Changing a minibinder against a Leptospira DUF4365 protein

The target is a DUF4365 domain-containing protein from Leptospira. Its site combines a helix near the N-terminus with neighbouring strands and loops, offering hydrophobic side chains bordered by polar and charged ones.

Target sequence: MFTNSKKELFSIAFIQSLTAPLGFNPSTPKIDNDSVDIEFTANDIPGGIIRDPSLRFQLKCTKKIPSVDDYLHFALPIKNYKDLRGSDFLCPRYLIVITTPENANDWINATDSNLILKYCGYYYSLKDEPESDNKDSVTLRIPKTNLLTPEILFEMMLLASKGLWL

Starting binder, 77 residues: SDEFKQKVLSGIESSLIAIGQDEKQVKKAISLVSKYNFSAEYGWIAAYMVVAALKDGEDPEKDEIVKALLKALEKSN

Every structure and outcome here comes from computation, not measurement. Each design makes its changes to the running best, initially the starting binder.

Binder Y42 lies against target A110, T111, N114 and L115, hydrogen-bonding to the T111 and N114 backbone, while binder K55 touches target S5 and forms a salt bridge with E8. Do Y42F and K55H together impair binding? Yes, predicted binding is severely impaired, and the binder cannot be placed reliably. Phenylalanine lacks a hydroxyl and histidine is short and usually neutral, but their effects cannot be separated.

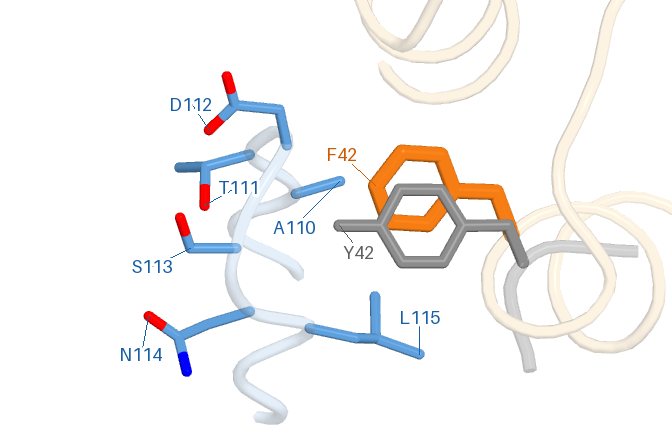
Y42F beside target A110, T111, N114 and L115, with the old side chain gray, the new one orange and target residues blue. Dashes in these pictures mark polar contacts in a single prediction; some don't hold up in repeat predictions, and the text doesn't count them.

Binder Y48 rests on target L9, A13 and Q16 and hydrogen-bonds to Q16. Should we worry about combining Y48F with K55T, at the salt bridge to target E8? Yes, binding is predicted to worsen greatly, with no dependable pose. Each change removes a polar group, and either loss could matter.

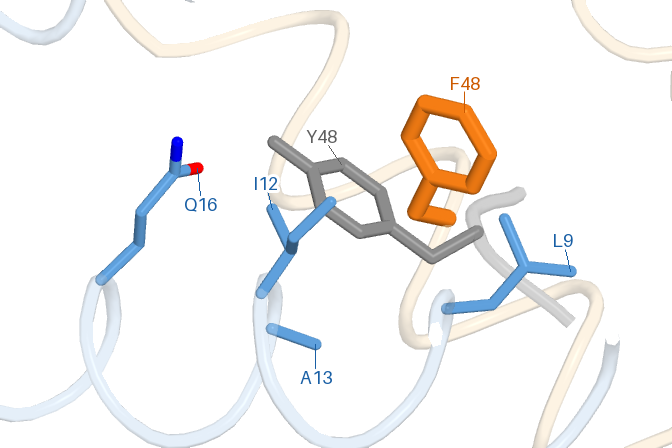
Y48F beside target L9, I12, A13 and Q16.

Is Y48I alone, replacing that ring against target L9, A13 and Q16, a better binder than the running best? No, it is predicted to be far poorer, and its placement is uncertain. Isoleucine probably cannot cover the same helical surface, and its side chain offers Q16 no hydrogen bond.

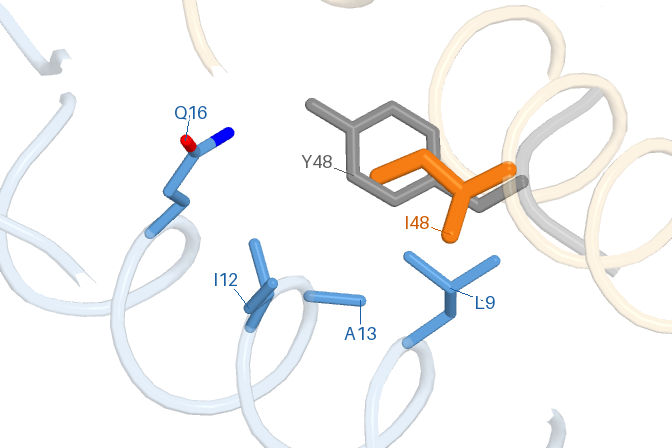
Y48I beside target L9, I12, A13 and Q16.

Binder A18 makes a backbone hydrogen bond with target T28, and binder D56 hydrogen-bonds to target S5. Do A18K and D56I strengthen or weaken the complex? They weaken it sharply in the prediction, leaving no trustworthy arrangement. Lysine adds bulk and charge, and isoleucine removes a hydrogen-bond acceptor; either could be responsible.

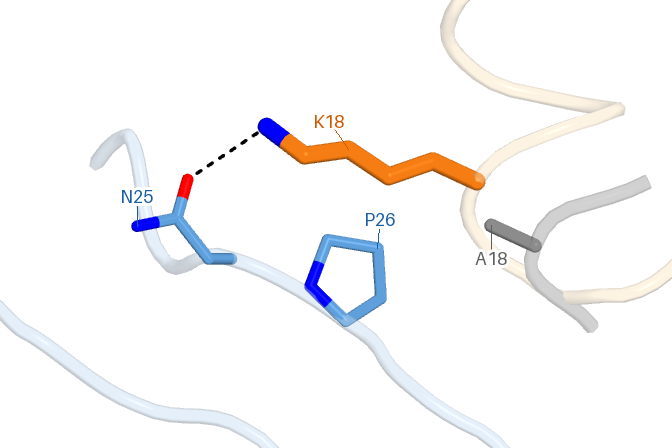
A18K beside target N25 and P26.

Binder I45 sits against target I108 and L115. Does I45L, together with D56N at the hydrogen bond to target S5, impair binding? Yes, modelled binding falls steeply and the pose is unresolved. Both changes look mild, one moving a branch and one removing a charge, so shape or charge may be tightly constrained here.

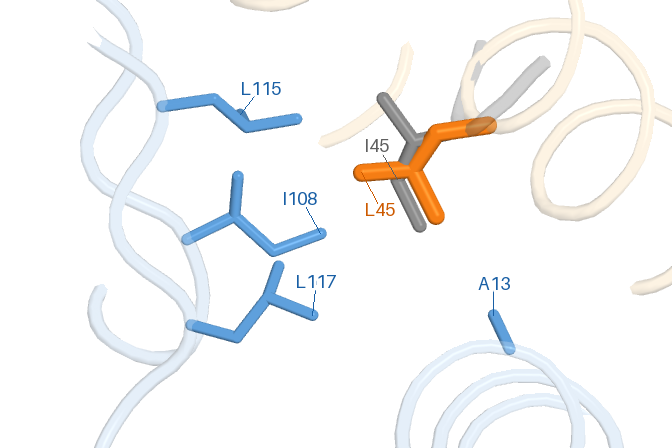
I45L beside target A13, I108, L115 and L117.

Binder E41, in the third helix, only grazes target L115. Is E41R cause for concern? No, it seems to leave predicted binding alone. Arginine makes no lasting target contact, which probably explains why reversing the charge matters little. The change is not kept.

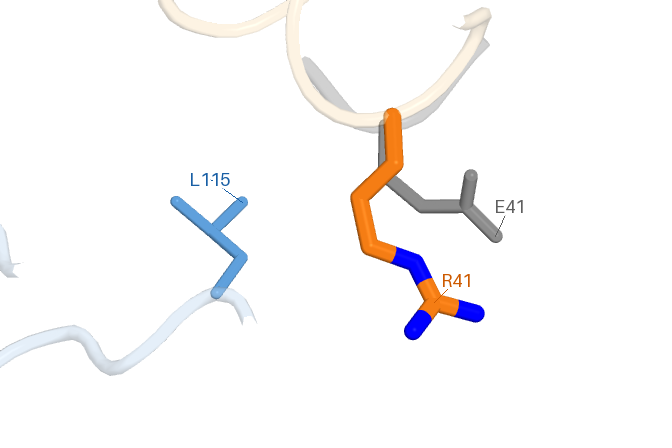
E41R beside target L115.

Binder I45 touches target I108 and L115, and binder Y48 touches target L9, A13 and Q16. Does I45M with Y48F make a better binder than the running best? No, it is predicted to be poorer. M45 meets target A13, I108 and L117, F48 keeps L9 and A13 but loses Q16, and binder V51 picks up L9. The extra hydrophobic contacts may not repay the lost hydrogen bond, though neither change is isolated.

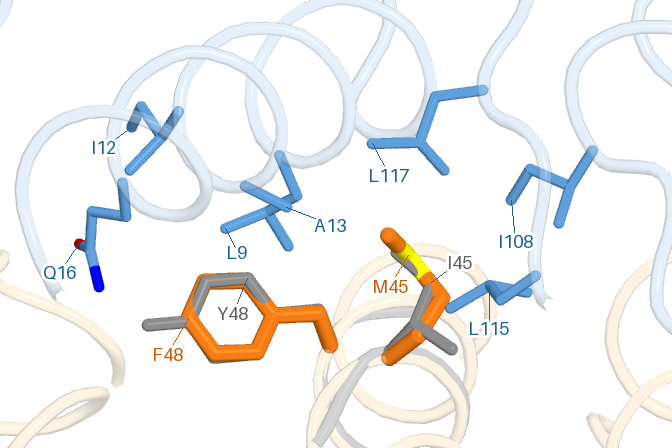
Y48F and I45M beside target L9, A13, Q16, I108, L115 and L117.

Binder M49 lies against target K6 and I108. Does M49W strengthen or weaken the complex? It is predicted to weaken it greatly, and no convincing pose emerges. A broad, rigid ring probably cannot fit where flexible methionine does.

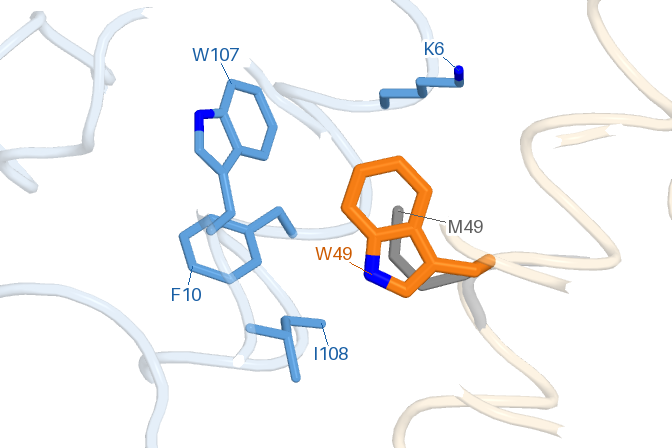
M49W beside target K6, F10, W107 and I108.

Binder I65, in the fourth helix, rests on target A104 and N105. Does I65S impair binding? No, it improves predicted binding and becomes the running best. Serine keeps those neighbours and adds a hydrogen bond to target K6 and a backbone hydrogen bond with N105, suggesting that this edge suits a small polar residue. Elsewhere, binder W44 gains target L115 and binder S76 gains T111, while binder Y42 loses N114 and its close fit against T111.

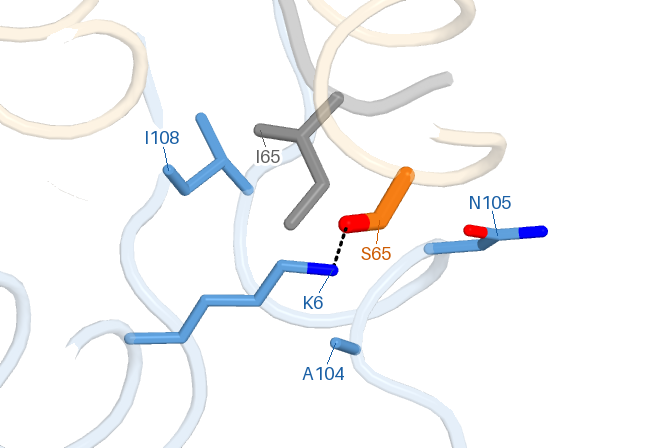
I65S beside target K6, A104, N105 and I108.

Binder D56 now hydrogen-bonds to target T3 and S5, and binder S76 touches target A110 and T111. Should we worry about D56F with S76D? Yes, binding is predicted to become much worse, with no reliable placement. Phenylalanine cannot reproduce aspartate's hydrogen bonds, although the new charge at 76 may also contribute.

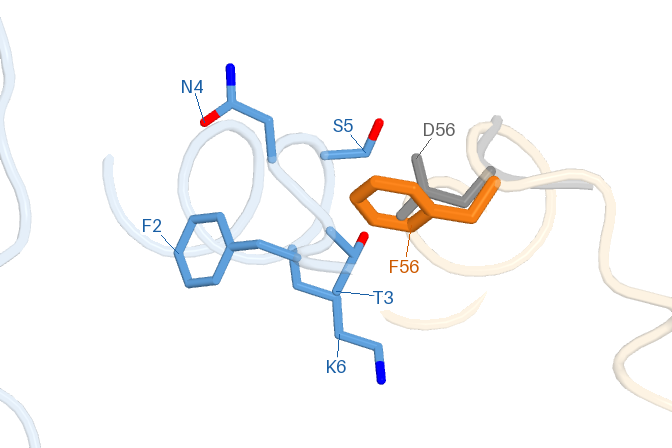
D56F, laid onto the earlier design's pose, beside target T3, N4, S5 and K6.

Binder I19 contacts target I12 and P26 and makes a backbone hydrogen bond with T28, while binder S65 bonds to target K6 and N105. Is the design with I19N and S65I better than the running best? No, it is predicted to be far poorer, and its pose is uncertain. It undoes the serine change and puts an amide against hydrophobic neighbours, so both changes may cost something.

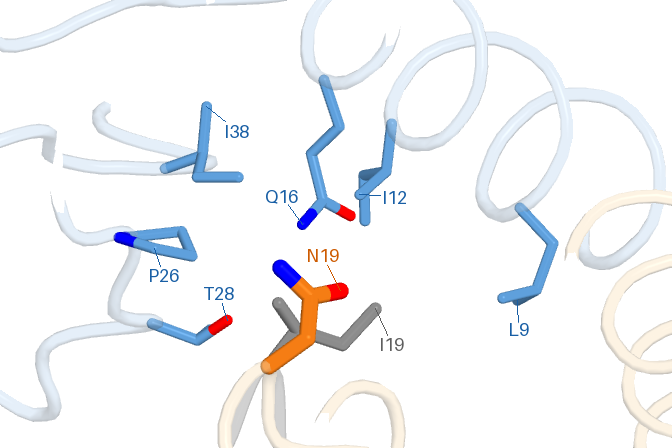
I19N, laid onto the earlier design's pose, beside target I12, P26 and T28.

Binder Y42 hydrogen-bonds to the target T111 backbone and touches L115, while binder L73 just brushes target A110 and L115. Do Y42Q and L73Q strengthen or weaken the complex? Neither, according to the prediction, and they are not kept. Q42 retains the T111 bond and meets A110, Q73 has no persistent contact, and binder S76 loses T111. Position 42 apparently does not need a ring.

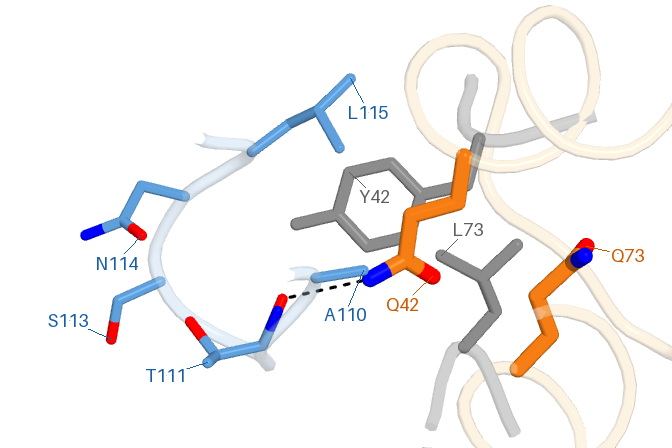
Y42Q and L73Q beside target A110, T111 and L115.

Binder Y48 still lies along target L9 and A13 and hydrogen-bonds to Q16. Does Y48F alone impair binding? Yes, predicted binding is badly impaired, and the binder has no settled position. Only the hydroxyl is removed, which points to the Q16 bond as important. The contacts do not explain why the earlier pairing with I45M fell less.

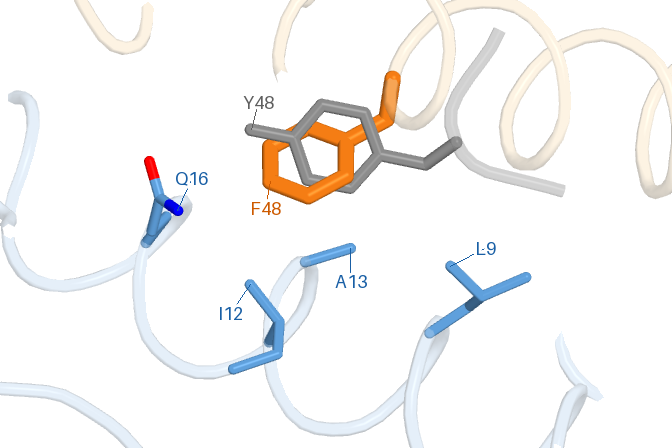
Y48F beside target L9, I12, A13 and Q16.

Should we worry about D56N alone, where aspartate bonds to target T3 and S5? Yes, binding is predicted to worsen sharply, with no credible pose. Asparagine is similar in size but neutral, so the carboxylate probably matters at the start of the target helix, where negative charge is generally favorable.

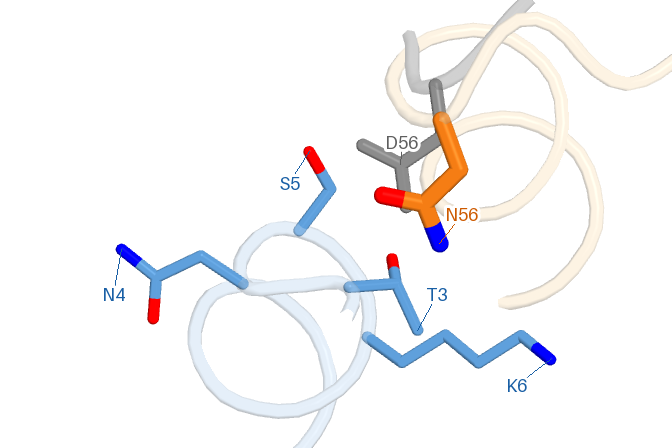
D56N, laid onto the earlier design's pose, beside target T3, N4, S5 and K6.

Binder I19 touches target I12 and P26, and binder A52 nestles against target S5, K6 and L9. Does I19L with A52T make a better binder than the running best? No, it is predicted to be much poorer, and cannot be positioned with confidence. Threonine may crowd the target helix, or leucine may fit its site less well.

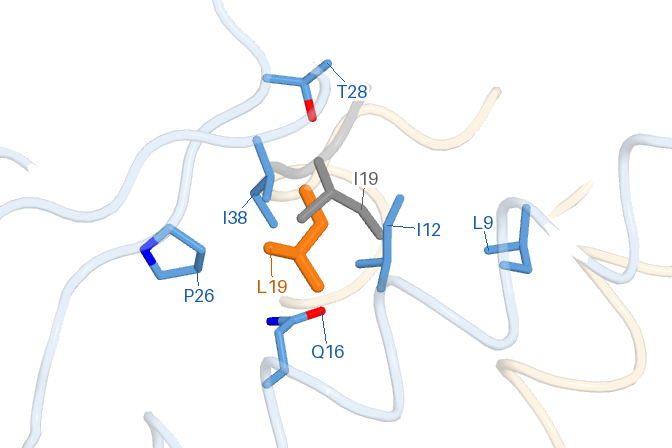
I19L, laid onto the earlier design's pose, beside target I12, P26 and T28.

Binder K24, in the second helix, has no regular target contact. Does K24E, together with I19N beside target I12 and P26, strengthen or weaken the complex? The pair weakens the modelled complex greatly, leaving the pose unresolved. Lost hydrophobic contact at 19 is a plausible cause, but the charge reversal could also disturb the binder.

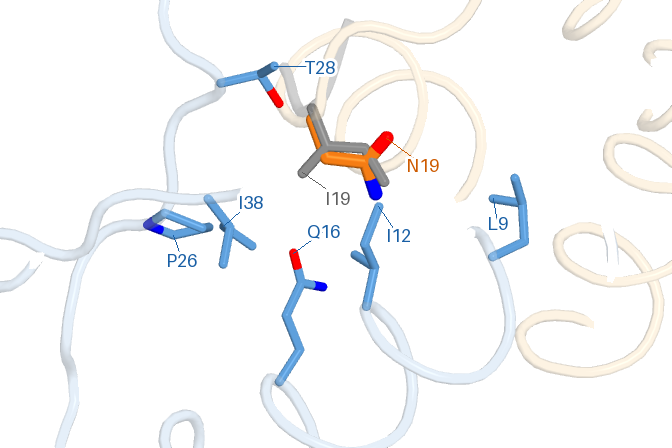
I19N beside target I12, P26 and T28.

Binder S15, which hydrogen-bonded to target Q16 in the starting design, now only skims it. Does S15L impair binding? Yes, predicted binding drops steeply, and no dependable pose remains. So light a contact does not explain this, though leucine might crowd Q16.

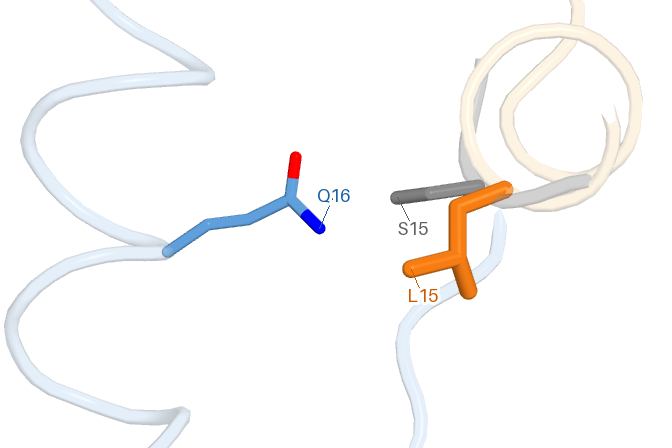
S15L, laid onto the earlier design's pose, beside target Q16.

Binder Y42 bonds to the target T111 backbone and touches L115, while binder E58, in a loop, has lost its starting salt bridge to target K6. Should we worry about Y42L with E58A? No, they are predicted to enhance binding, and this becomes the running best. L42 keeps L115 without the T111 bond, and A58 stays clear of the target. Leucine may suit its hydrophobic neighbour, but the contacts do not explain the gain or show which change deserves credit.

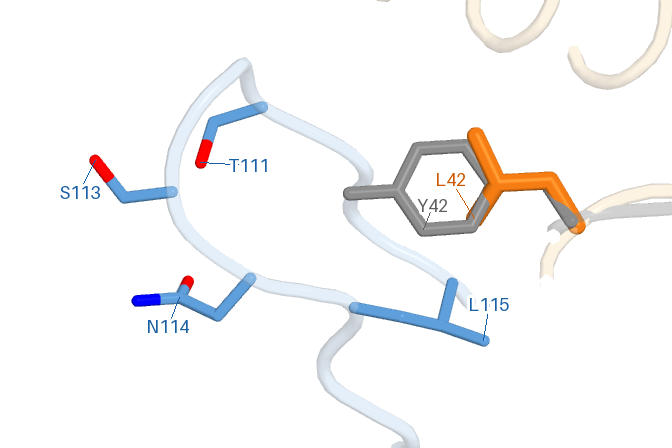
Y42L beside target T111, N114 and L115.

The overall best design carries I65S, Y42L and E58A. It is predicted to bind far better than the starting binder, with a confidently modelled interface.

Final sequence: SDEFKQKVLSGIESSLIAIGQDEKQVKKAISLVSKYNFSAELGWIAAYMVVAALKDGADPEKDESVKALLKALEKSN

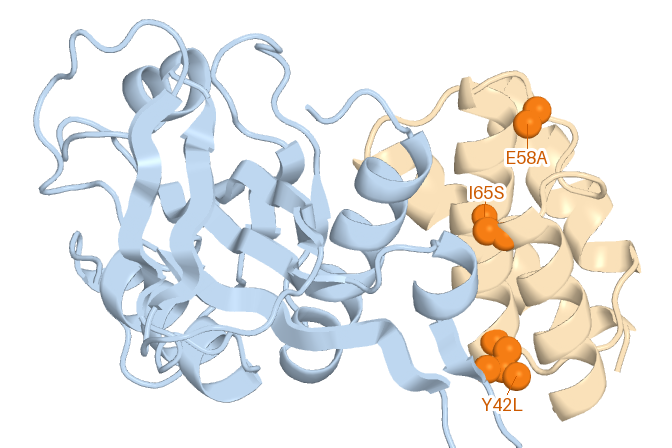
The whole final complex, with the target pale blue, the binder pale orange and side chains that differ from the start as orange spheres.

The predictions favor a hydrophobic centre with well-placed polar groups around it. Single changes give the clearest support for binder tyrosine 48 at target Q16, aspartate 56 at S5, methionine 49 against K6 and I108, and small, polar serine 65 by K6 and N105. Paired changes suggest, less firmly, keeping binder I19 against target I12 and P26, I45 against I108 and L115, a small A52 against the helix, and K55 beside E8.

Binder positions 41 and 42 appear more forgiving, and the best design has leucine at 42 against target L115. The predictions argue against extra bulk at binder positions 15 and 49, and against seemingly gentle changes that remove the hydroxyl at 48 or the charge at 56.